The starting design is a 70-residue minibinder whose first and third helices lie against a largely hydrophobic set of strands on its target, a PqqD family peptide modification chaperone from Sphingomonadales. Every structure and every effect on binding described here is computed rather than measured.

Target sequence: MDKNAKVETSDDVVSRSVGGEAVLLNLSSGTYFGLNEVGSAIWELLDKQSLNLAGICDQIEEEFDVTRDQLESDVAALVEKLLENDLLITSSDA

Starting design: MSEKTKRYIKILKELLKLFDEDFEENIEEWIKLIGIDIDFESKENKIKFAKKHKKVFKELAKEELKKLLN

In silico complex, binder last:
Amino acid sequence: MDKNAKVETSDDVVSRSVGGEAVLLNLSSGTYFGLNEVGSAIWELLDKQSLNLAGICDQIEEEFDVTRDQLESDVAALVEKLLENDLLITSSDA
Amino acid sequence: MSEKTKRYIKILKELLKLFDEDFEENIEEWIKLIGIDIDFESKENKIKFAKKHKKVFKELAKEELKKLLN
């Protein structure tokens, strides 16, 4: 994945936040997904705007007590999994 | 009604069948459907998440189906 590419939530996904976690339905694949507190925060952020990895990290760094290096690693891994499951899509940037 | 909407309705009905049948007998299909949590890499943790939020999963699917059927 291009680190500078922006990602956004897929229109095929419906979601609900519960107690700092998130429940997702992917209507394109017929699957359910769960996100913990970190994933839920990222999901909520991307539901409002498209961002690249650095932008996601900039927005959530103050919320979680981790090093920036650890945050970048965790966010990249999560975003890759969300893309692999068609929950996120890349925004066109040519 | 569009073909996309018909497909979503079919998918939502199939998802809801797991809650109309014995949930315990369908738990293996449930955990195949619950894919991502970066902290929930184990099958046991996916099962716990599914059981914890069973009602929310069901309610969300029902609400979306109702929207599509009007």

Binder helix 1 covers target L27, G30 and Y32, while helix 3 covers target V14, V18, V23 and L25. Between them, a short binder strand and loop make backbone hydrogen bonds with target Y32 and extend toward target L78 and K81. Binder K4, E41, K52 and E63 form salt bridges with target D12, K81, E21 and R16, respectively. Each design below makes one binder substitution in the template, the best design so far, and is compared with it.

What does E63K, in helix 3, do to binding?

Result: A large predicted loss. Binder E63 forms a salt bridge with target R16, and with lysine there the binder cannot be placed reliably. Putting a positive charge beside arginine probably turns attraction into repulsion.

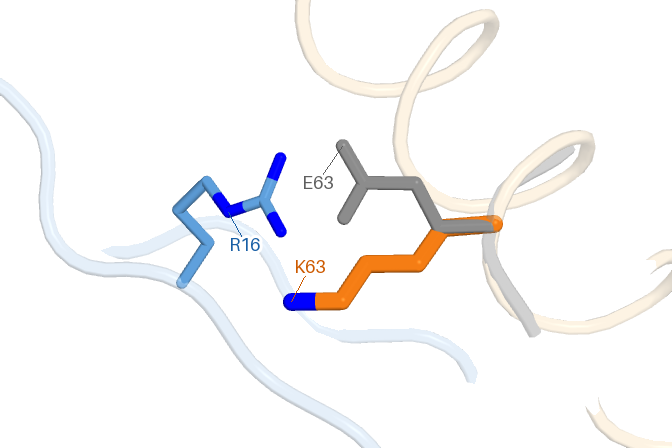
E63K laid onto the template's pose near target R16, with the old side chain gray, the new one orange and the target's residue blue. The close-ups each come from a single predicted structure, whose polar contacts are dashed; a bond that most other predictions lack is treated as absent in the text.

How does the design with Y8L, in helix 1, fare?

Result: Computed binding goes down sharply, and no dependable pose emerges. Binder Y8 hydrogen-bonds to target D12 and rests against D12 and L27. Leucine lacks both the hydroxyl and the ring's reach, and either could matter.

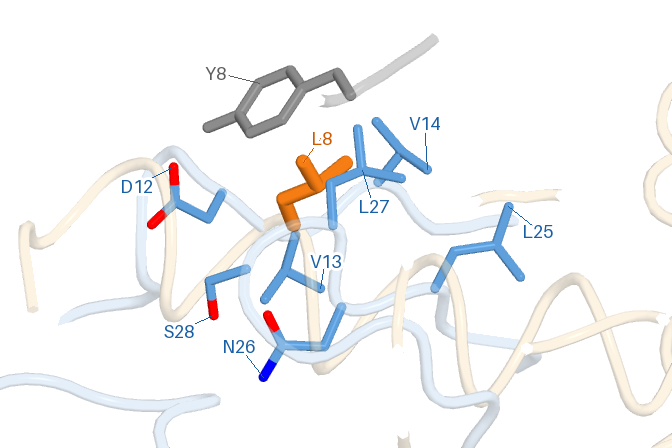
Y8L laid onto the template's pose, with target D12, L27 and S28.

What follows from I38L, in the loop?

Result: Computed binding stays about level. Binder I38 touches target L78, and leucine also reaches target K81, while binder W30 loses contact with target Y32. The two hydrophobic isomers seem interchangeable here, and the template stands.

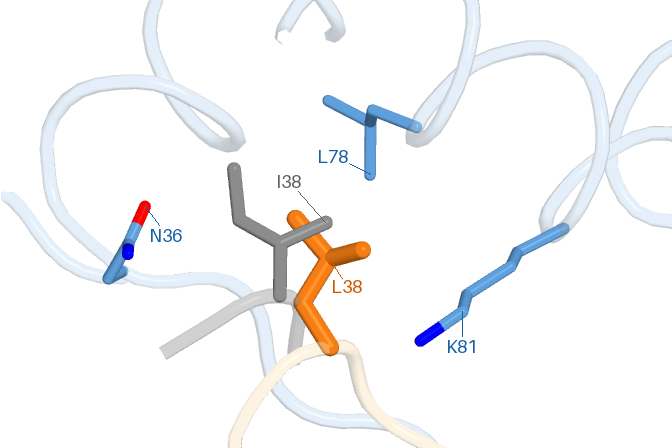
I38L with target N36, L78 and K81.

What is the effect of F40Y, further along the loop?

Result: A predicted gain, and this design becomes the template. Binder F40 only grazes target E21, and Y40 only grazes target N36. A hydroxyl may suit this polar rim, but such faint contacts do not explain the gain.

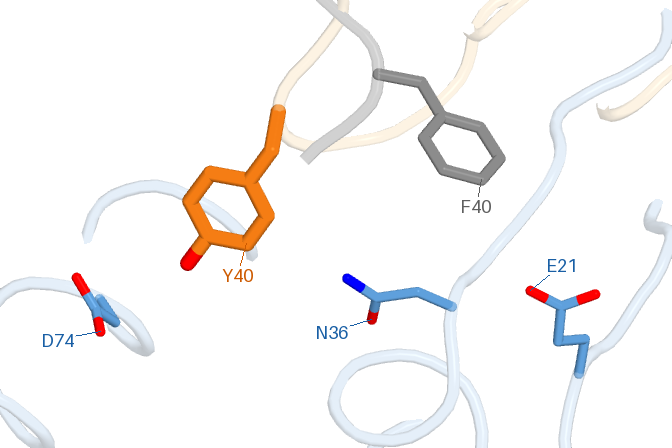
F40Y with target E21, N36 and D74.

How does L12I, in helix 1, compare?

Result: There is no clear predicted change, so leucine stays. Either side chain sits against target L27, suggesting that this hydrophobic contact tolerates different branching.

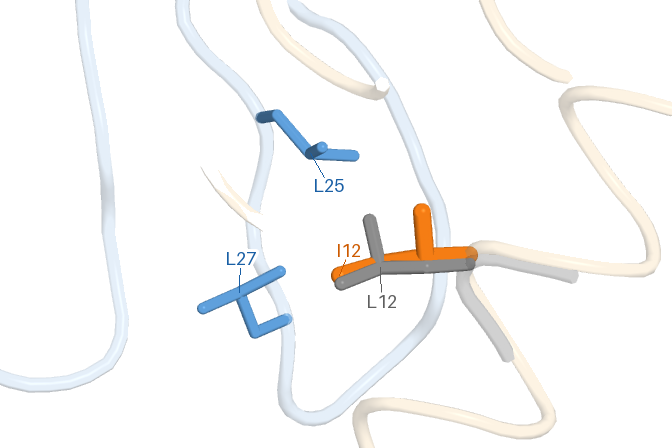
L12I with target L25 and L27.

What happens with L60A, in helix 3?

Result: The substitution is computed to be unfavorable. Binder L60 nestles among target V14, S15, V23 and L25, whereas alanine meets only target R16, probably leaving the hydrophobic patch underfilled. Binder D37 also loses its backbone hydrogen bond with target G34, and binder E59 its salt bridge with target R16.

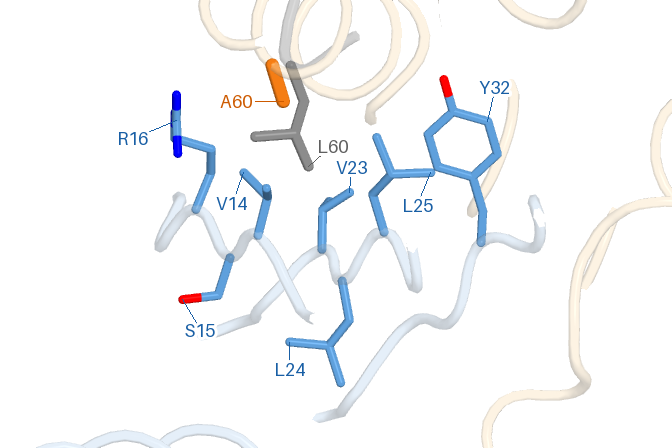
L60A with target V14, S15, R16, V23 and L25.

Does L15V, in helix 1, alter binding?

Result: Computed binding is about the same, and the template is kept. Binder L15 contacts target L25 and Y32, while valine contacts target G30 and Y32. The salt bridge from binder E59 to target R16 disappears here too, so it appears dispensable.

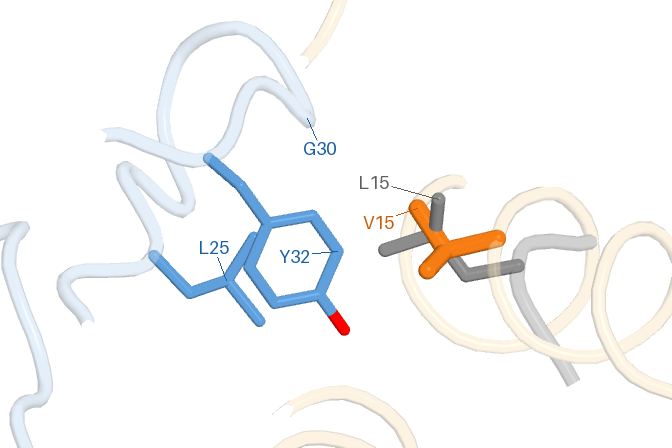
L15V with target L25, G30 and Y32.

What does L12E do in the same helix?

Result: Computed binding goes far down. Binder L12 lies against target L27, but the glutamate design has no trustworthy placement. Since isoleucine is tolerated, the likely problem is the cost of burying a charge against a nonpolar surface.

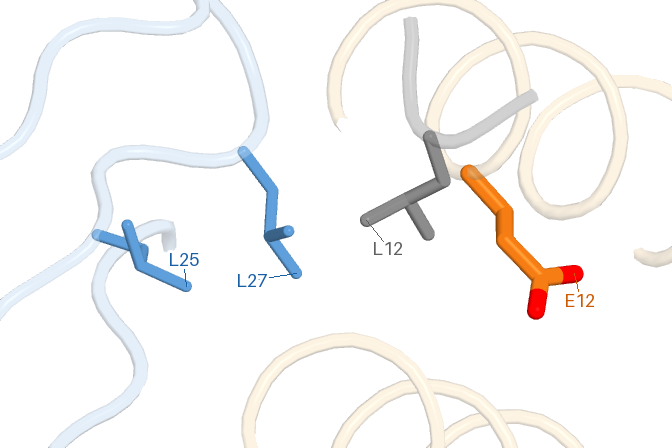
L12E with target L25 and L27.

How does A61V, in helix 3, turn out?

Result: It is computed to be strongly unfavorable. Binder A61 brushes target L25 and Y32, and valine brushes only L25. Binder I38 gains contact with target L78, but backbone hydrogen bonds from binder D37 and F57 to target G34 and Y32 vanish, as does binder E59's salt bridge. The branched side chain may disturb the helix or its seating, though its own contacts hardly explain so large an effect.

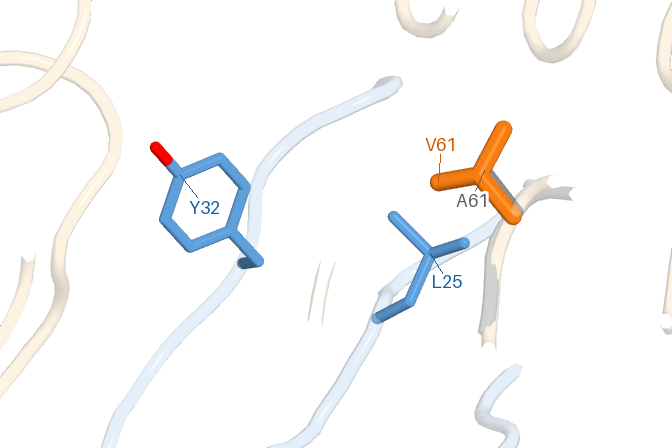
A61V with target L25 and Y32.

What comes of F49L, also in helix 3?

Result: A predicted loss. The ring of binder F49 covers target E21, V23 and G34, while leucine scarcely reaches E21. The pose shifts, adding contacts with target R16, L25 and L27 but breaking the same hydrogen bonds and salt bridge as A61V. The broad ring probably helps hold the binder in place.

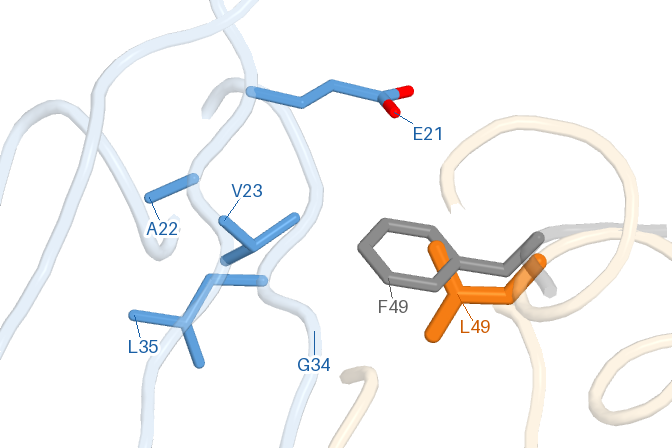
F49L with target E21, V23 and G34.

Where does D37G, in the loop, leave binding?

Result: Computed binding holds roughly steady, and the substitution is not kept. Binder D37 makes backbone hydrogen bonds with target Y32 and G34, touches target F33 and forms a salt bridge with target K81, which glycine merely skims. Binder L60 trades target L25 for R16, and binder Y40 gains target G34, which may partly compensate.

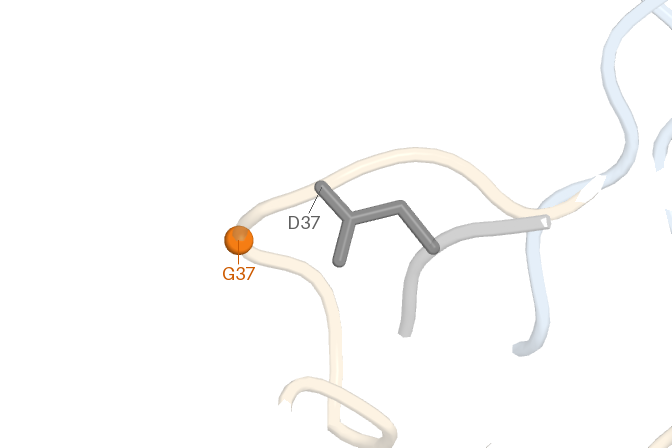
D37G, with the old binder laid onto the new pose.

How does the design with F49Y perform?

Result: Computed binding goes down. Tyrosine hydrogen-bonds to the backbone of target A22 and keeps contact with target G34, but gives up target E21 and V23. Together with F49L, this suggests that the site prefers a full, nonpolar ring.

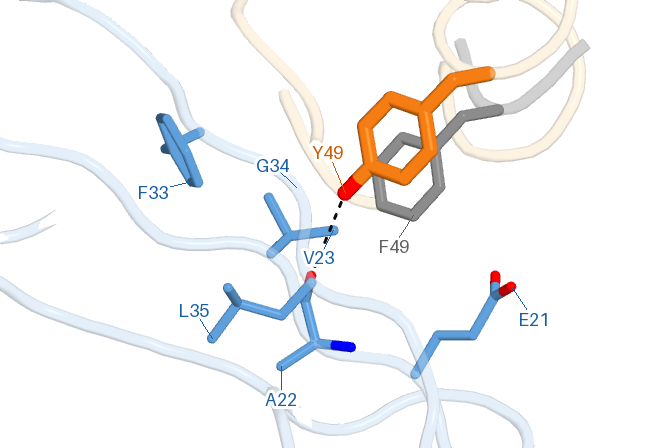
F49Y with target E21, A22, V23 and G34.

What is the outcome of W30N, in helix 2?

Result: Computed binding goes up, and W30N joins F40Y in the template. Binder W30 has no consistent target contact in the preceding template, whereas asparagine meets target Y32. The pose shifts: binder I31 settles against target Y32 and F33, and binder K32 pairs its backbone with target Y32. Binder L15 leaves target L25, and binder D37 and F57 lose backbone bonds to target G34 and Y32. Removing the bulky ring may let the binder strand align better with the target's.

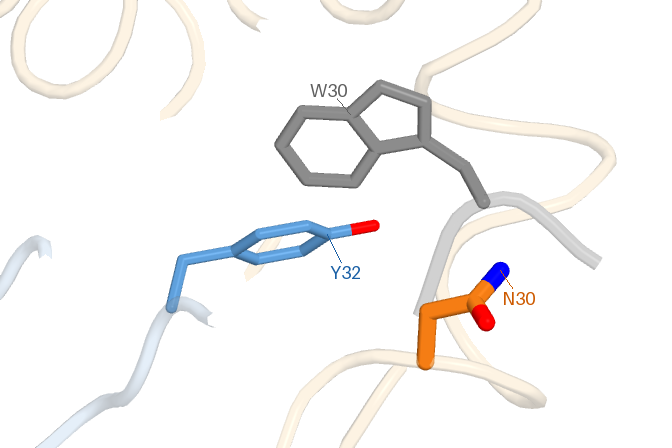
W30N near target Y32, with the old binder laid onto the new pose.

What does F57M, in helix 3, bring?

Result: It is computed to be favorable and is carried into the template. Binder F57 contacts target V23, L25 and Y32; methionine keeps Y32 and adds a backbone hydrogen bond to it. Binder Y8 and L15 gain target S28 and L25, respectively, binder L60 moves from target L25 to V23, and binder I31 leaves target F33. A flexible hydrophobic side chain plausibly lets both helices settle more comfortably.

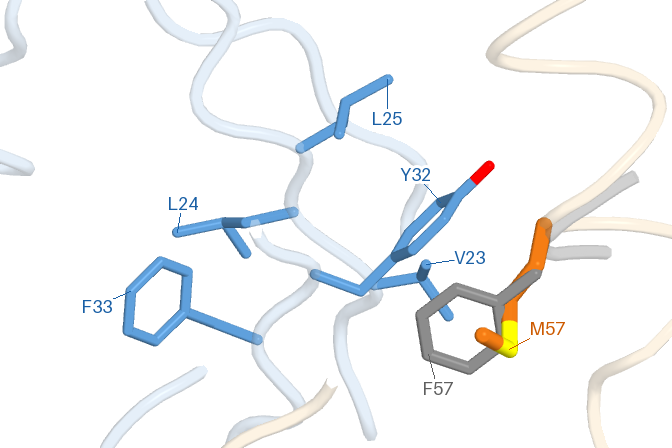
F57M with target V23, L25 and Y32.

How does F19Y, in helix 1, affect binding?

Result: The design shows a predicted loss. Binder F19 leans on target Y32, and tyrosine replaces that packing with a hydrogen bond. The bond may not repay the cost of stripping water from the hydroxyl.

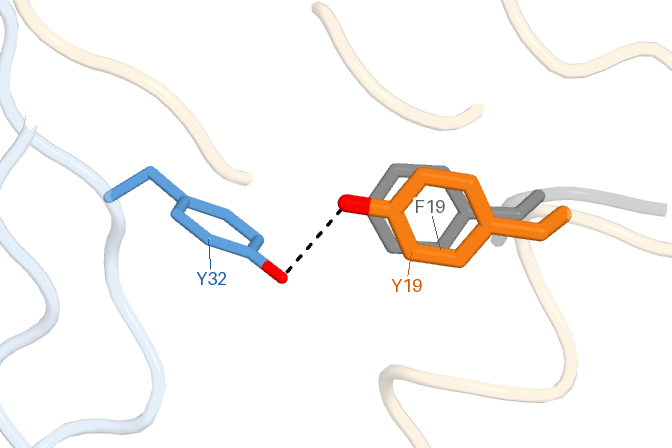
F19Y with target Y32.

What about I27V, in helix 2?

Result: This is computed to be unfavorable. Binder I27 lightly touches target Y32, and valine has no lasting target contact. Binder K32 loses its hydrogen bond to target N85, and binder I36 leaves target V38, although new contacts form with target T31, K81 and N85. The effect may be indirect, through the positioning of the strand and loop.

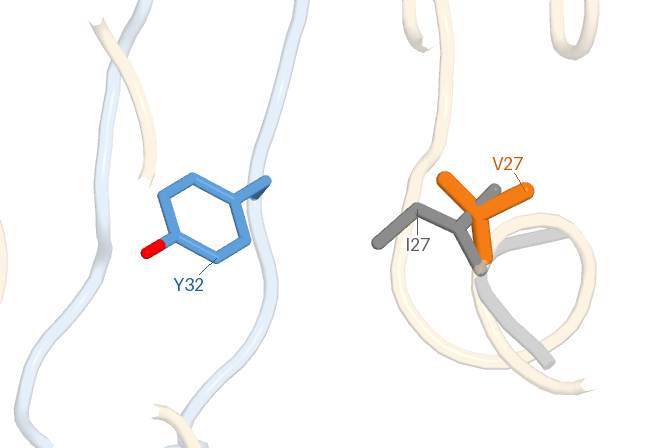
I27V with target Y32.

How does I31F, in the binder's strand, fare?

Result: Computed binding goes down. Binder I31 rests on target Y32, and phenylalanine spreads across target Y32, F33 and G34. The wider contact does not explain the loss; perhaps the smaller, beta-branched isoleucine better suits the strand.

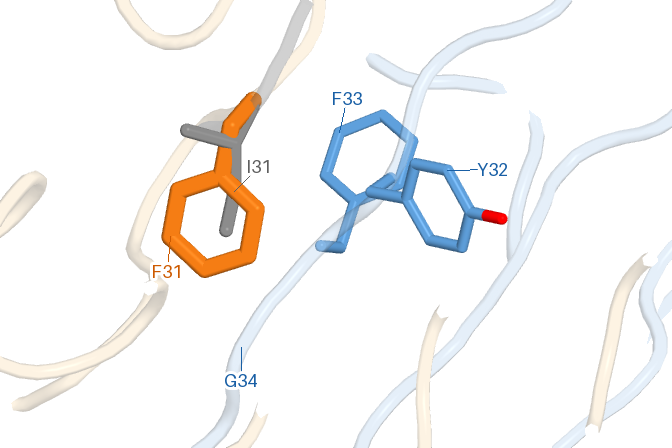
I31F with target Y32, F33 and G34.

What difference does N30Q make in helix 2?

Result: Essentially none is predicted, and asparagine stays. Both residues make a backbone hydrogen bond with the backbone of target Y32, which presumably depends little on side-chain length. A new salt bridge between binder E41 and target K81 brings no evident benefit.

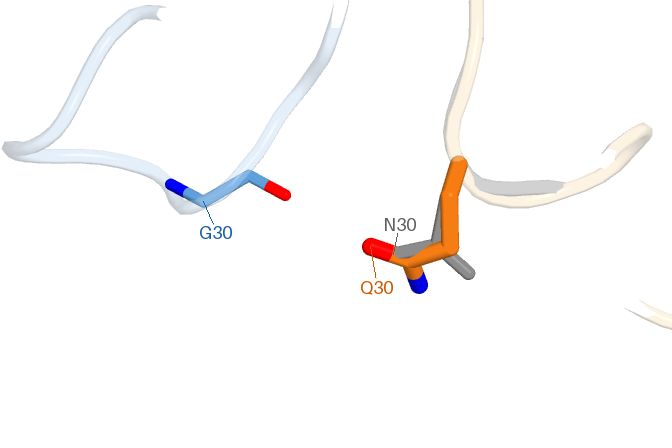
N30Q with target G30.

What happens with I34H, in the strand?

Result: A predicted loss. Binder I34 sits among target F33, L35, K81 and L82 and pairs its backbone with target G34, whereas histidine holds no stable contact. Other contacts rearrange too: binder F19 gains target L25, for example, while binder K4 loses its salt bridge with target D12. A polar ring seems ill suited to this mostly hydrophobic pocket.

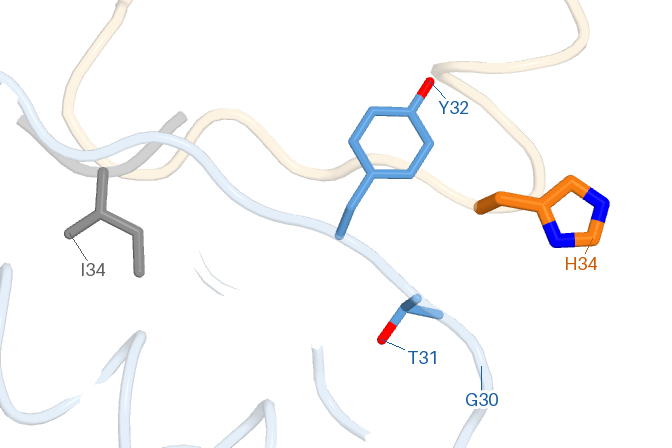
I34H near target G30, T31 and Y32, with the old binder laid onto the new pose.

The best design overall is F40Y/W30N/F57M, with a large predicted gain over the start and a confidently modelled interface.

Final design: MSEKTKRYIKILKELLKLFDEDFEENIEENIKLIGIDIDYESKENKIKFAKKHKKVMKELAKEELKKLLN

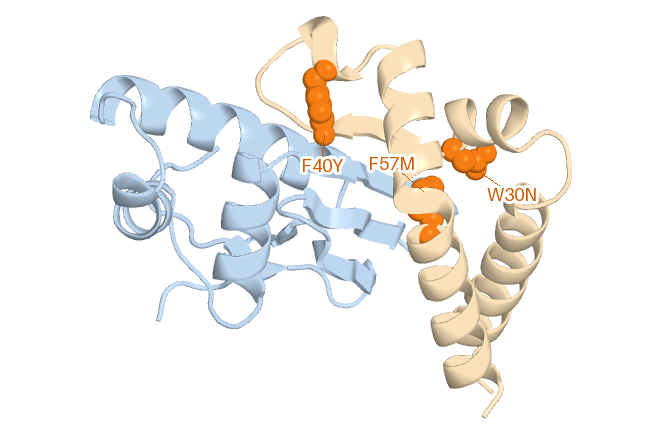
The whole final complex, with the target pale blue, the binder pale orange and the F40Y/W30N/F57M side chains as orange spheres.

The predictions favor a binder that surrounds target Y32 with nonpolar side chains, here binder L15, F19, I31 and flexible M57, and pairs its backbone with target Y32 and G34 through binder N30, K32 and I34. On the binder, they favor an amide side chain over tryptophan at 30, isoleucine at 34 for the pocket by target L82, tyrosine at 40, phenylalanine at 49, leucine at 60, and leucine or isoleucine at 12. Around that core, they favor keeping polar partners: binder Y8 and K4 for target D12, binder K52 and H53 for target E21, and binder E63 for target R16.

The binder changes most strongly disfavored are a positive charge at 63, a negative charge at 12, leucine at 8 and valine in place of the small alanine at 61. The predictions also argue against hydroxyls on the rings at 19 and 49, smaller side chains at 27, 49 and 60, and phenylalanine at 31 or histidine at 34.